The target is a Nudix hydrolase domain-containing protein.

Target sequence: MIYKSPKLTADCVIFKDGGLVLIKRDKYPFEGSCALPGGFVEYGETVEQACTREVKEETGLDISELELIGVYSEPDRDPRGHTVTVAFLAGSVSGEQKAGDDAREVEVVRDWQDLKLAFDHNKIVDEAWKIFKGKSNGN

Starting binder: YNEDEYFELFDELTSEESRILNAAFNVLMAEKERVAASGEATPEDIRTIAMLKERVEALQREFVEDALERREAQ

The predicted pose of the binder on its target:
């Protein structure tokens, strides 16, 4: 089967407790790497709904006030095939992240700038940080 | 199969298939990083990266087809 169109995903940057909320991937591609919570947009939902749903499923956190960071669409960003992601910055986060030893363990990482993230997620976080700092500095 | 089924089949890979794919992918990414750090790609670098990319793509096709066969056998 030859691909007809790219698949659409949504990913979310969440700054919480002085760190970045990440998940640890348990499958190819980038198995063992940290990634932003997110996933495929399902038929019938908006990208914002997909973002919120995936964050809840993967981290247990409730997010709102999503701000668009951008659309990341390099054809080779995902080795499986052509994907496009719509990336959001969460304006509000509440709840407690999941705990435990499962393969999708949630981490709040303060030294995230030193981590090599899955896919193109370092680029996404760098842009989100510019937005986040602008708000924190009185804008 | 359509794009949704194709991506779903990656979730149906065995742990061994996933490990093999991750290993091949990591070799490709390490080589791309080495070349980027060197400041310029030689013709040999380009050929090596292309070969490694082809290997990853071939493994993906093989394992996705195997996963499809397992799904259809049920």
């Amino acid at each position: 089967m030859i691909y007809k169109s790219p698949k659409l995903t949504a990913d979310c940057v969440i700054f919480k407790d002085g760190g970045l909320v990440l998940i640890k991937r348990d499958k190819y591609p980038f198995e063992g790497s940290c990634a932003l919570p997110g996933g495929f947009v399902e038929y019938g939902e908006t990208v914002e709904q997909a973002c919120t749903r995936e964050v809840k499923e993967e981290t247990g956190l409730d997010i709102s006030e999503l701000e668009l960071i951008g659309v990341y669409s390099e054809p080779d960003r995902d080795p499986r095939g052509h994907t496009v992601t719509v990336a959001f910055l969460a304006g509000s986060v509440s709840g407690e992240q999941k705990a435990g030893d499962d393969a999708r363990e949630v981490e709040v990482v303060r030294d995230w700038q030193d981590l090599k993230l899955a896919f193109d997620h370092n680029k996404i976080v760098d842009e989100a940080w510019k937005i986040f700092k602008g708000k924190s500095n009185g804008n | 199969y359509n794009e949704d089924e194709y991506f779903e089949l990656f979730d149906e890979l065995t742990s061994e298939e996933s490990r093999i794919l991750n290993a091949a992918f990591n070799v490709l990414m390490a080589e791309k990083e080495r070349v980027a750090a060197s400041g310029e790609a030689t013709p040999e670098d380009i050929r090596t990266i292309a070969m490694l990319k082809e290997r990853v793509e071939a493994l993906q096709r093989e394992f996705v087809e195997d996963a499809l066969e397992r799904r259809e056998a049920q």

Every structure and effect described here was predicted by computer, and none was measured.

## Mutant 1: D11I and F25D

The starting binder served as the first template. Its Asp11, in helix 1, only grazed the target's Lys27, while Phe25, in helix 2, lay against the target's Tyr28, Phe30 and Pro79. With D11I and F25D, the mutant scored below the template. Ile11 made a backbone hydrogen bond to Lys27, but Asp25 no longer reached Phe30. A short, charged side chain was probably a poor partner for this cluster of rings.

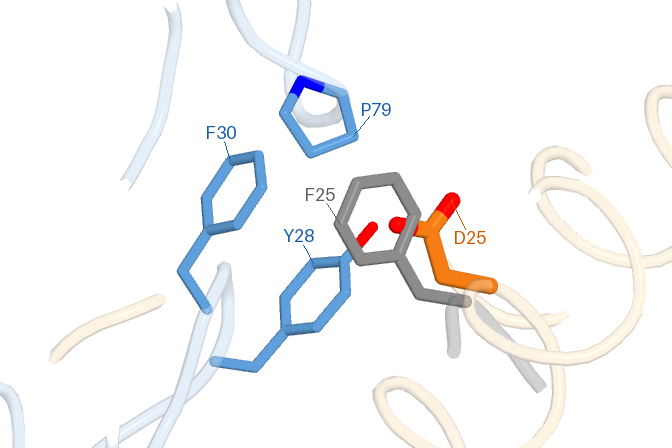
F25D beside the target's Tyr28, Phe30 and Pro79, with the old side chain in gray, the new one in orange and target residues in blue. Dashes in these pictures mark polar contacts in a single prediction; the discussion ignores those that don't recur across predictions.

## Mutant 2: S18K and N22R

These mutations put long, positive side chains on helix 2. Ser18 had hydrogen-bonded to the target's Glu31 and Tyr28 backbone, while Asn22 had touched Tyr28 and bonded to Glu31. The pair was predicted to impair binding severely. No reliable placement of the binder emerged, suggesting that compact hydrogen-bonding groups mattered more here than a charge opposite to Glu31.

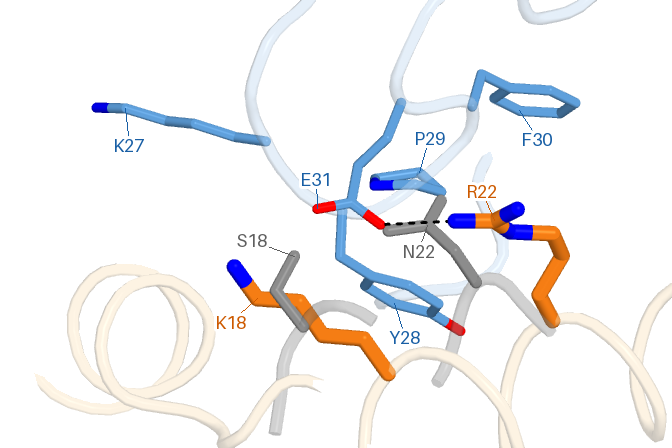
S18K and N22R near the target's Lys27 through Glu31.

## Mutant 3: L21D and N22I

Leu21 and Asn22 both rested against the target's Tyr28, with Asn22 also bonding to Glu31. Swapping them for aspartate and isoleucine left the mutant scoring far below the template. Its position on the target was uncertain. The swap probably reversed what each site needed, placing a charge beside the ring and a hydrocarbon beside Glu31.

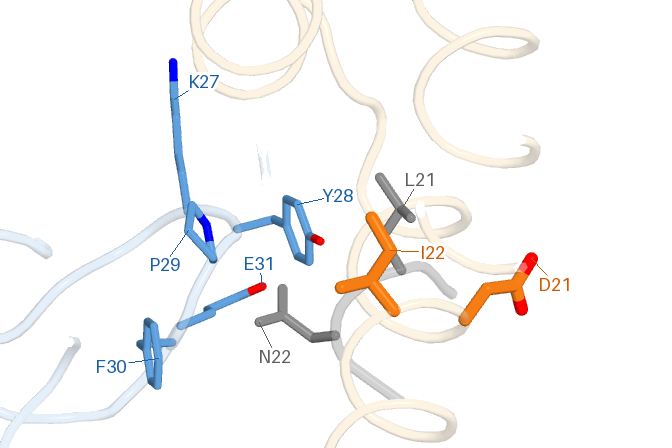
L21D and N22I, overlaid on the template's pose, near the target's Lys27 through Glu31.

## Mutant 4: Y6W and T14S

Tyr6, in helix 1, leaned on the target's Arg80 and hydrogen-bonded to its backbone, whereas the loop residue Thr14 had no lasting contact. Together, Y6W and T14S were predicted to improve binding, and this mutant became the template. Trp6 kept the backbone bond, for which its indole NH is a suitable donor, and Ser14 stayed clear of the target. The contacts did not explain the gain.

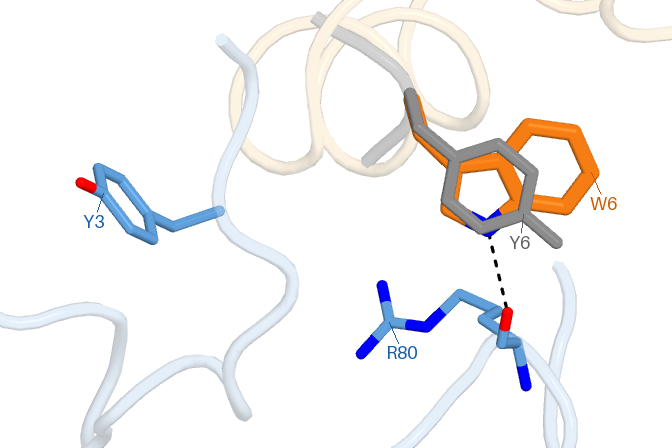
Y6W with the target's Tyr3 and Arg80.

## Mutant 5: E3Y and F25M

Glu3, in helix 1, touched the target's Lys7, and Phe25 covered its Tyr28, Phe30 and Pro79. The mutant carrying E3Y and F25M scored about level with the template, which was kept. Tyr3 of the binder spread over the target's Met1, Ser5 and Lys7 and bonded to the His82 backbone. Met25 retained the old partners and added Pro29, so a flexible hydrophobic chain seemed able to stand in for the ring.

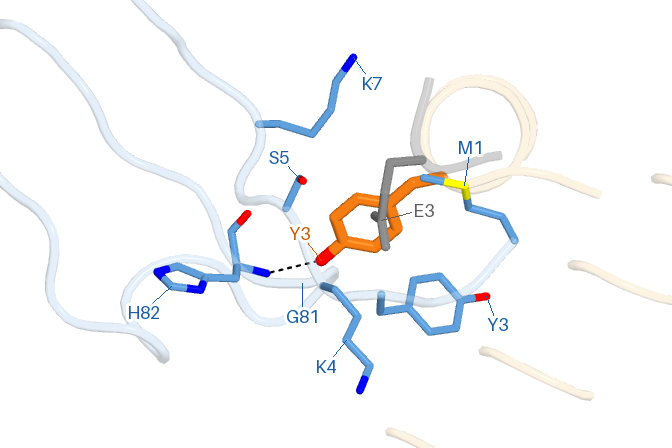
E3Y among target residues including Met1, Ser5, Lys7 and His82.

## Mutant 6: E3I and F25I

Isoleucine next replaced both Glu3, beside the target's Lys7, and Phe25, against its Tyr28, Phe30 and Pro79. Predicted binding fell sharply. Both isoleucines kept those partners, and the binder's Lys53 gained a salt bridge to the target's Asp76. However, Ser18 lost its hydrogen bonds and Asn22 left Tyr28. Branching close to the backbone at position 25 may have disturbed how helix 2 sat.

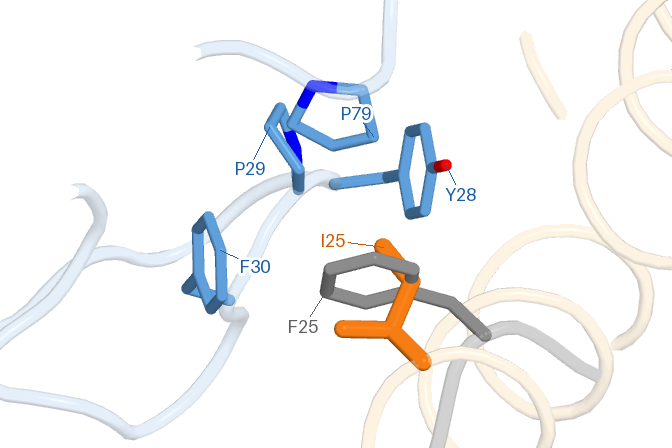
F25I with the target's Tyr28, Pro29, Phe30 and Pro79.

## Mutant 7: F7Y and F10V

In helix 1, Phe7 nestled among the target's Lys7, Phe40, Arg80, Gly81 and Thr83, and Phe10 spanned its Tyr28 and Arg80. F7Y with F10V scored well below the template. The new tyrosine hydrogen-bonded to Thr83 and the Gly81 backbone, and Val10 kept both neighbors, but Ser18 lost its bond to Glu31. Valine may have been too small to fill the space, though the tyrosine could also have contributed.

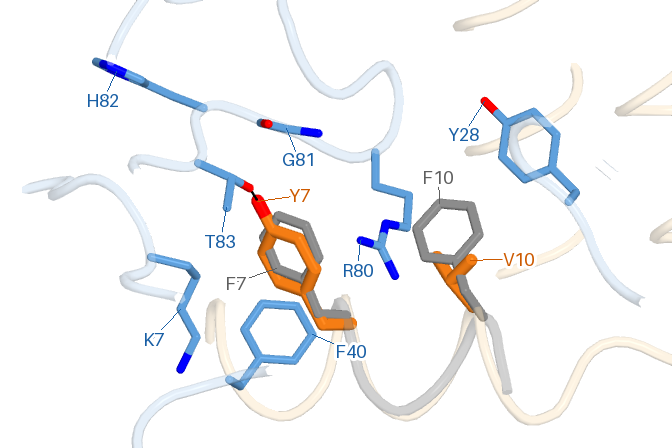
F7Y and F10V among target residues including Lys7, Tyr28, Phe40, Arg80 and Thr83.

## Mutant 8: S18F and E33R

Ser18 bonded to the target's Glu31 and Tyr28 backbone, and Glu33, farther along helix 2, formed a salt bridge with its Lys116. S18F and E33R were predicted to impair binding. Phe18 touched Tyr28 but offered no hydroxyl, and Asn22 lost its bonds to the Phe30 and Glu31 backbone. Arg33 also brought positive charge close to Lys116, so either mutation could have been costly.

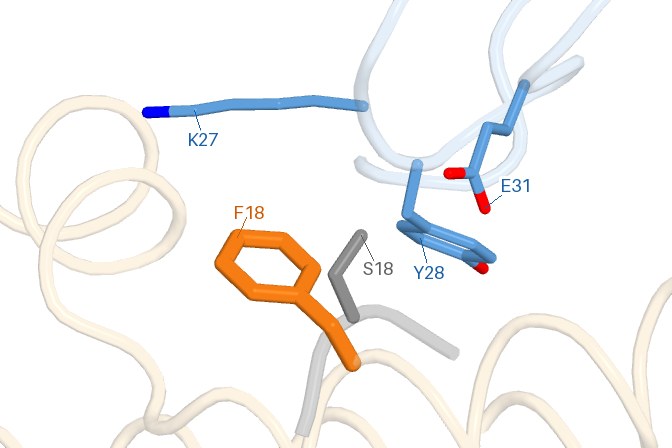
S18F near the target's Lys27, Tyr28 and Glu31.

## Mutant 9: L21I and E33Q

L21I reshaped the side chain lying against the target's Tyr28, and E33Q neutralized the partner of its Lys116. This mutant came in below the template. Gln33 made no lasting contact. Ile21 still met Tyr28, but its surroundings rearranged: the binder's Leu13 and Ser15 gained contacts, while Ser18 and Asn22 lost bonds to the target's backbone. Both that rearrangement and the missing salt bridge were plausible causes.

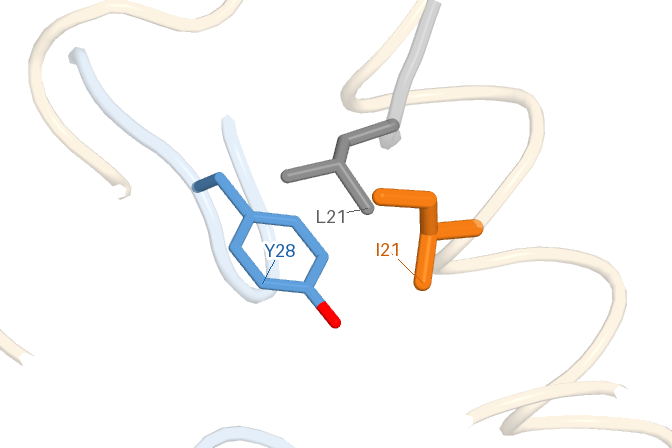
L21I against the target's Tyr28.

## Mutant 10: F7L and F10E

Phe7, in the pocket by the target's Phe40, became leucine, and Phe10, between its Tyr28 and Arg80, became glutamate. The prediction was a large loss of binding. Leu7 reached the same residues as before, and Glu10 formed a salt bridge with Arg80 but let go of Tyr28. Ser18 again lost Glu31. The new charge pair apparently could not make up for removing both aromatic rings.

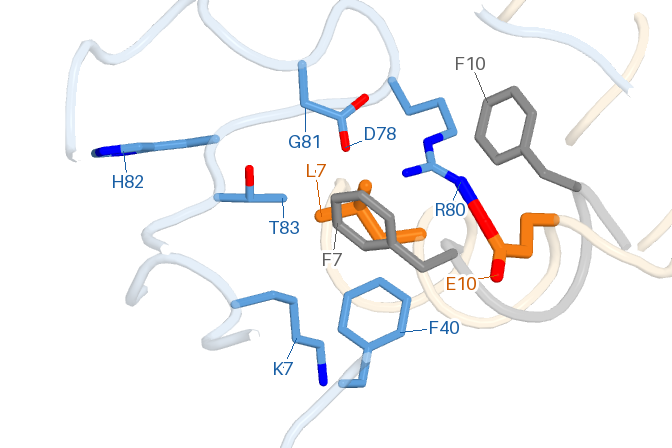
F7L and F10E among target residues including Lys7, Phe40, Arg80 and Thr83.

## Mutant 11: Y1M and M29L

Neither Tyr1, at the binder's N-terminus, nor Met29, in helix 2, had a persistent target contact. With Y1M and M29L, the mutant scored above the template and took its place. The new N-terminal methionine stayed free, and Leu29 just brushed the target's Phe30. Leucine may have steadied the helix or extended the hydrophobic patch, but so faint a contact explained little.

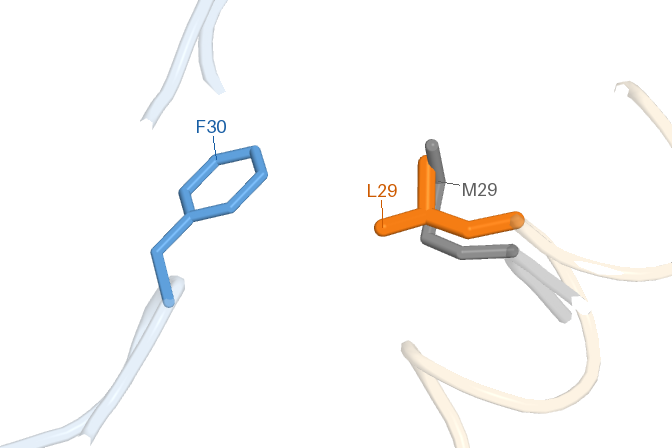
M29L near the target's Phe30.

## Mutant 12: N2T and L21A

N2T changed a loop residue with no regular partner, and L21A trimmed the side chain resting on the target's Tyr28. The result lay far below the template. Thr2 remained uninvolved and Ala21 still touched Tyr28, yet Ser18 lost its hydrogen bonds and Asn22 lost the Glu31 backbone. Leucine's bulk may have helped hold these polar neighbors in position.

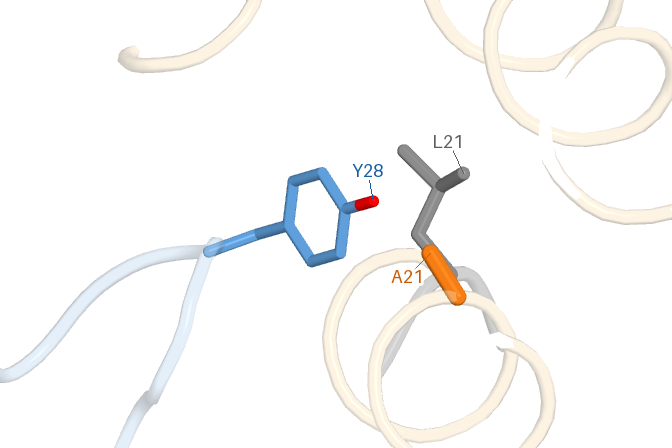
L21A beside the target's Tyr28.

## Mutant 13: D11E and K32E

Asp11 lightly touched the target's Lys27, and Lys32, in helix 2, formed a salt bridge with its Asp76. Changing both to glutamate left predicted binding essentially unchanged, and the template stayed. Glu11 skimmed Lys27 and Arg80, Glu32 had no stable partner, and Asn22 lost a bond to Glu31. The Asp76 bridge therefore looked dispensable, unless Glu11 offset its loss.

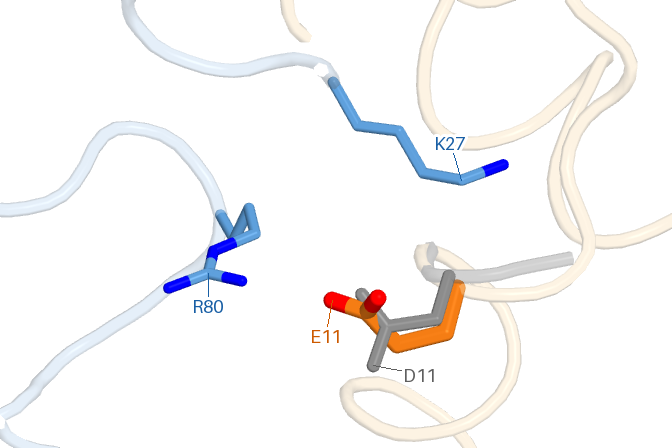
D11E near the target's Lys27 and Arg80.

## Mutant 14: F7Y and L21A

This mutant added a hydroxyl to Phe7, in the target's Phe40 pocket, and shortened Leu21, against its Tyr28. It was predicted to impair binding greatly. Tyr7 again bonded to Gly81 and Thr83, but the binder shifted, breaking bonds from Trp6 to Arg80 and from Ser18 and Asn22 to Glu31. The resemblance to mutant 12 pointed toward L21A without clearing F7Y.

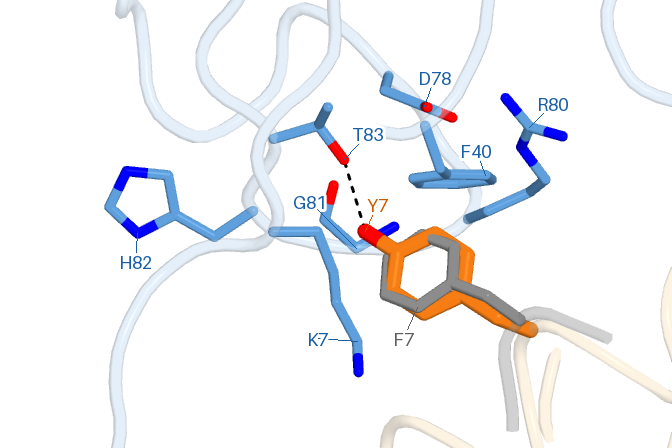
F7Y among target residues including Phe40, Arg80, Gly81 and Thr83.

## Mutant 15: E3Q and L21A

In the current template, Glu3 made only glancing contact with the target's Lys4 and Lys7, while Leu21 lay on its Tyr28. E3Q combined with L21A scored much lower than the template. Gln3 touched Lys7 and bonded to the backbone of Ser5 and His82, but Ser18 lost Glu31 once more. That bond had broken in every mutant with Ala21, strengthening the case against alanine.

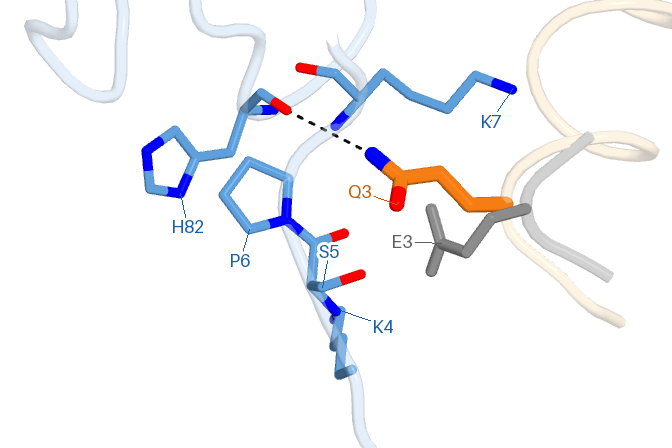
E3Q near the target's Lys4 through Lys7 and His82.

## Mutant 16: E3Q and F7Y

Here E3Q, near the target's Lys4 and Lys7, was paired with F7Y, in its Phe40 pocket. The mutant scored on a par with the template and was not carried forward. Gln3 bonded to the Ser5 backbone, and Tyr7 kept the pocket contacts while bonding to the His82 backbone. Since both were tolerated together, L21A was the likelier culprit in mutants 14 and 15, as was F10V in mutant 7.

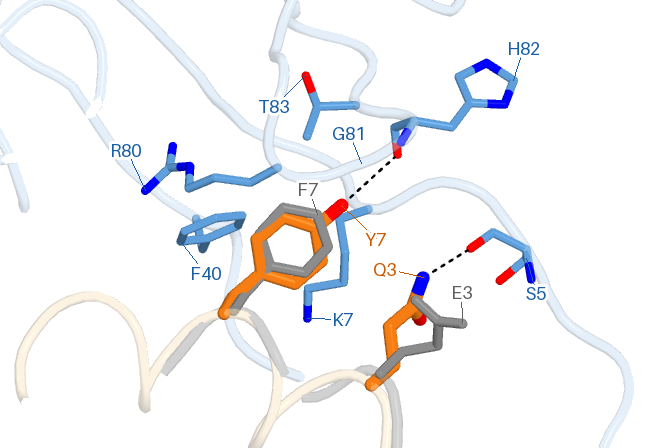
E3Q and F7Y with target residues including Ser5, Lys7, Phe40 and His82.

## Mutant 17: D11W and K32Y

Large aromatics replaced Asp11, at the fringe of the target's Lys27, and Lys32, the partner of its Asp76. The mutant fell far below the template, and the binder could not be placed with confidence. Losing the salt bridge had been tolerated in mutant 13, so the added bulk was a more plausible cause, though at which position was unclear.

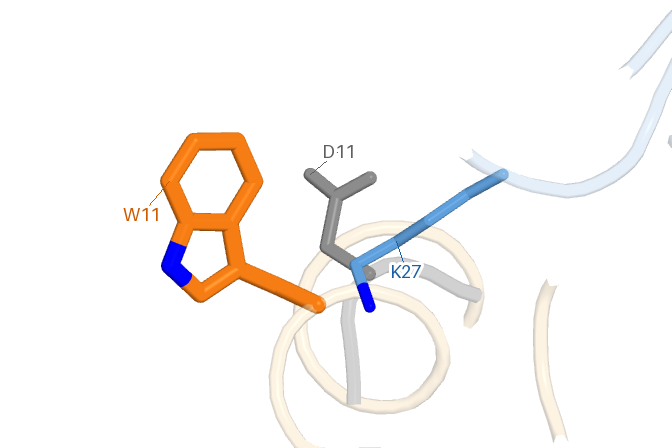
D11W, overlaid on the template's pose, beside the target's Lys27.

## Mutant 18: L21S and K32N

Leu21, against the target's Tyr28, and Lys32, paired with its Asp76, gave way to serine and asparagine. These mutations were predicted to impair binding. Ser21 still touched Tyr28, while Asn32 had no consistent contact. Reduced hydrophobic cover of Tyr28 was the likely cost, although the contacts did not explain why the drop was milder than with alanine.

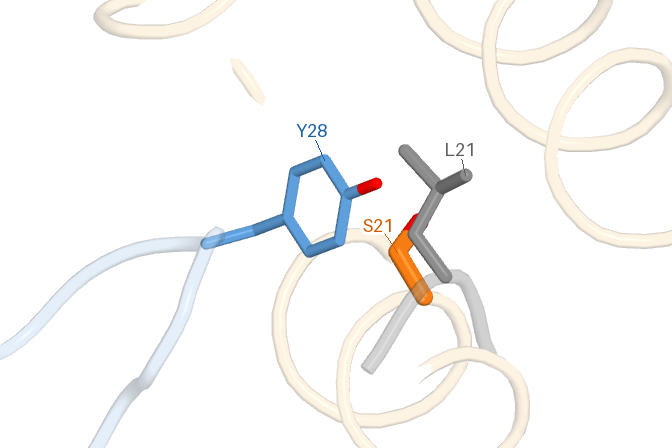
L21S next to the target's Tyr28.

## Mutant 19: F10Q and Q60N

Phe10 lay across the target's Tyr28 and Arg80. From helix 3, Gln60 touched Tyr28 and hydrogen-bonded to both it and the Pro79 backbone. F10Q with Q60N scored below the template. Gln10 held only Arg80, and Asn60, shorter by one carbon, made just faint contacts with Tyr28, Pro79 and Arg80. Both mutations withdrew from Tyr28, which probably accounted for the loss.

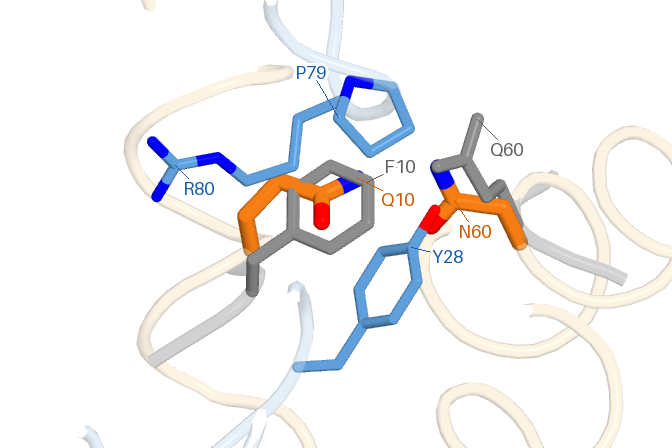
F10Q and Q60N with the target's Tyr28, Pro79 and Arg80.

## What the predictions favor

The best design was mutant 11, which carried Y1M, Y6W, T14S and M29L. It scored far above the starting binder and had a confidently predicted interface.

Final binder: MNEDEWFELFDELSSEESRILNAAFNVLLAEKERVAASGEATPEDIRTIAMLKERVEALQREFVEDALERREAQ

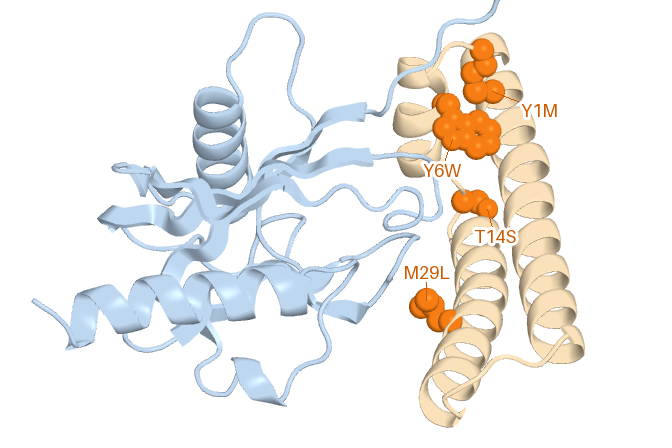
The final complex, with the target in pale blue, the binder in pale orange and the side chains changed from the start as orange spheres.

The gains came from paired mutations around a largely unchanged core, so no single mutation could take the credit. That core surrounded the target's Tyr28, where the predictions favored an aromatic at binder position 10, leucine at 21, phenylalanine or possibly methionine at 25, and glutamine at 60. Beside them, they favored the small hydrogen-bonding Ser18 and Asn22 facing the target's Glu31 and nearby backbone.

On helix 1, the favored residues were phenylalanine or possibly tyrosine at 7, in the target's Phe40 pocket, and tryptophan at 6, bonding to its Arg80 backbone. The binder's Asp4 paired with the target's Lys7 but was never varied. Glu33 appeared worth keeping opposite the target's Lys116, whereas Lys32 seemed less important and position 3 accepted tyrosine or glutamine.

The predictions argued against shrinking or charging the hydrophobic residues around Tyr28, placing isoleucine at 21 or 25, enlarging 18 or 22, and putting bulky aromatics at both 11 and 32. Added hydrogen bonds and salt bridges elsewhere did not rescue mutants that disturbed the fit around the target's Tyr28 and Glu31.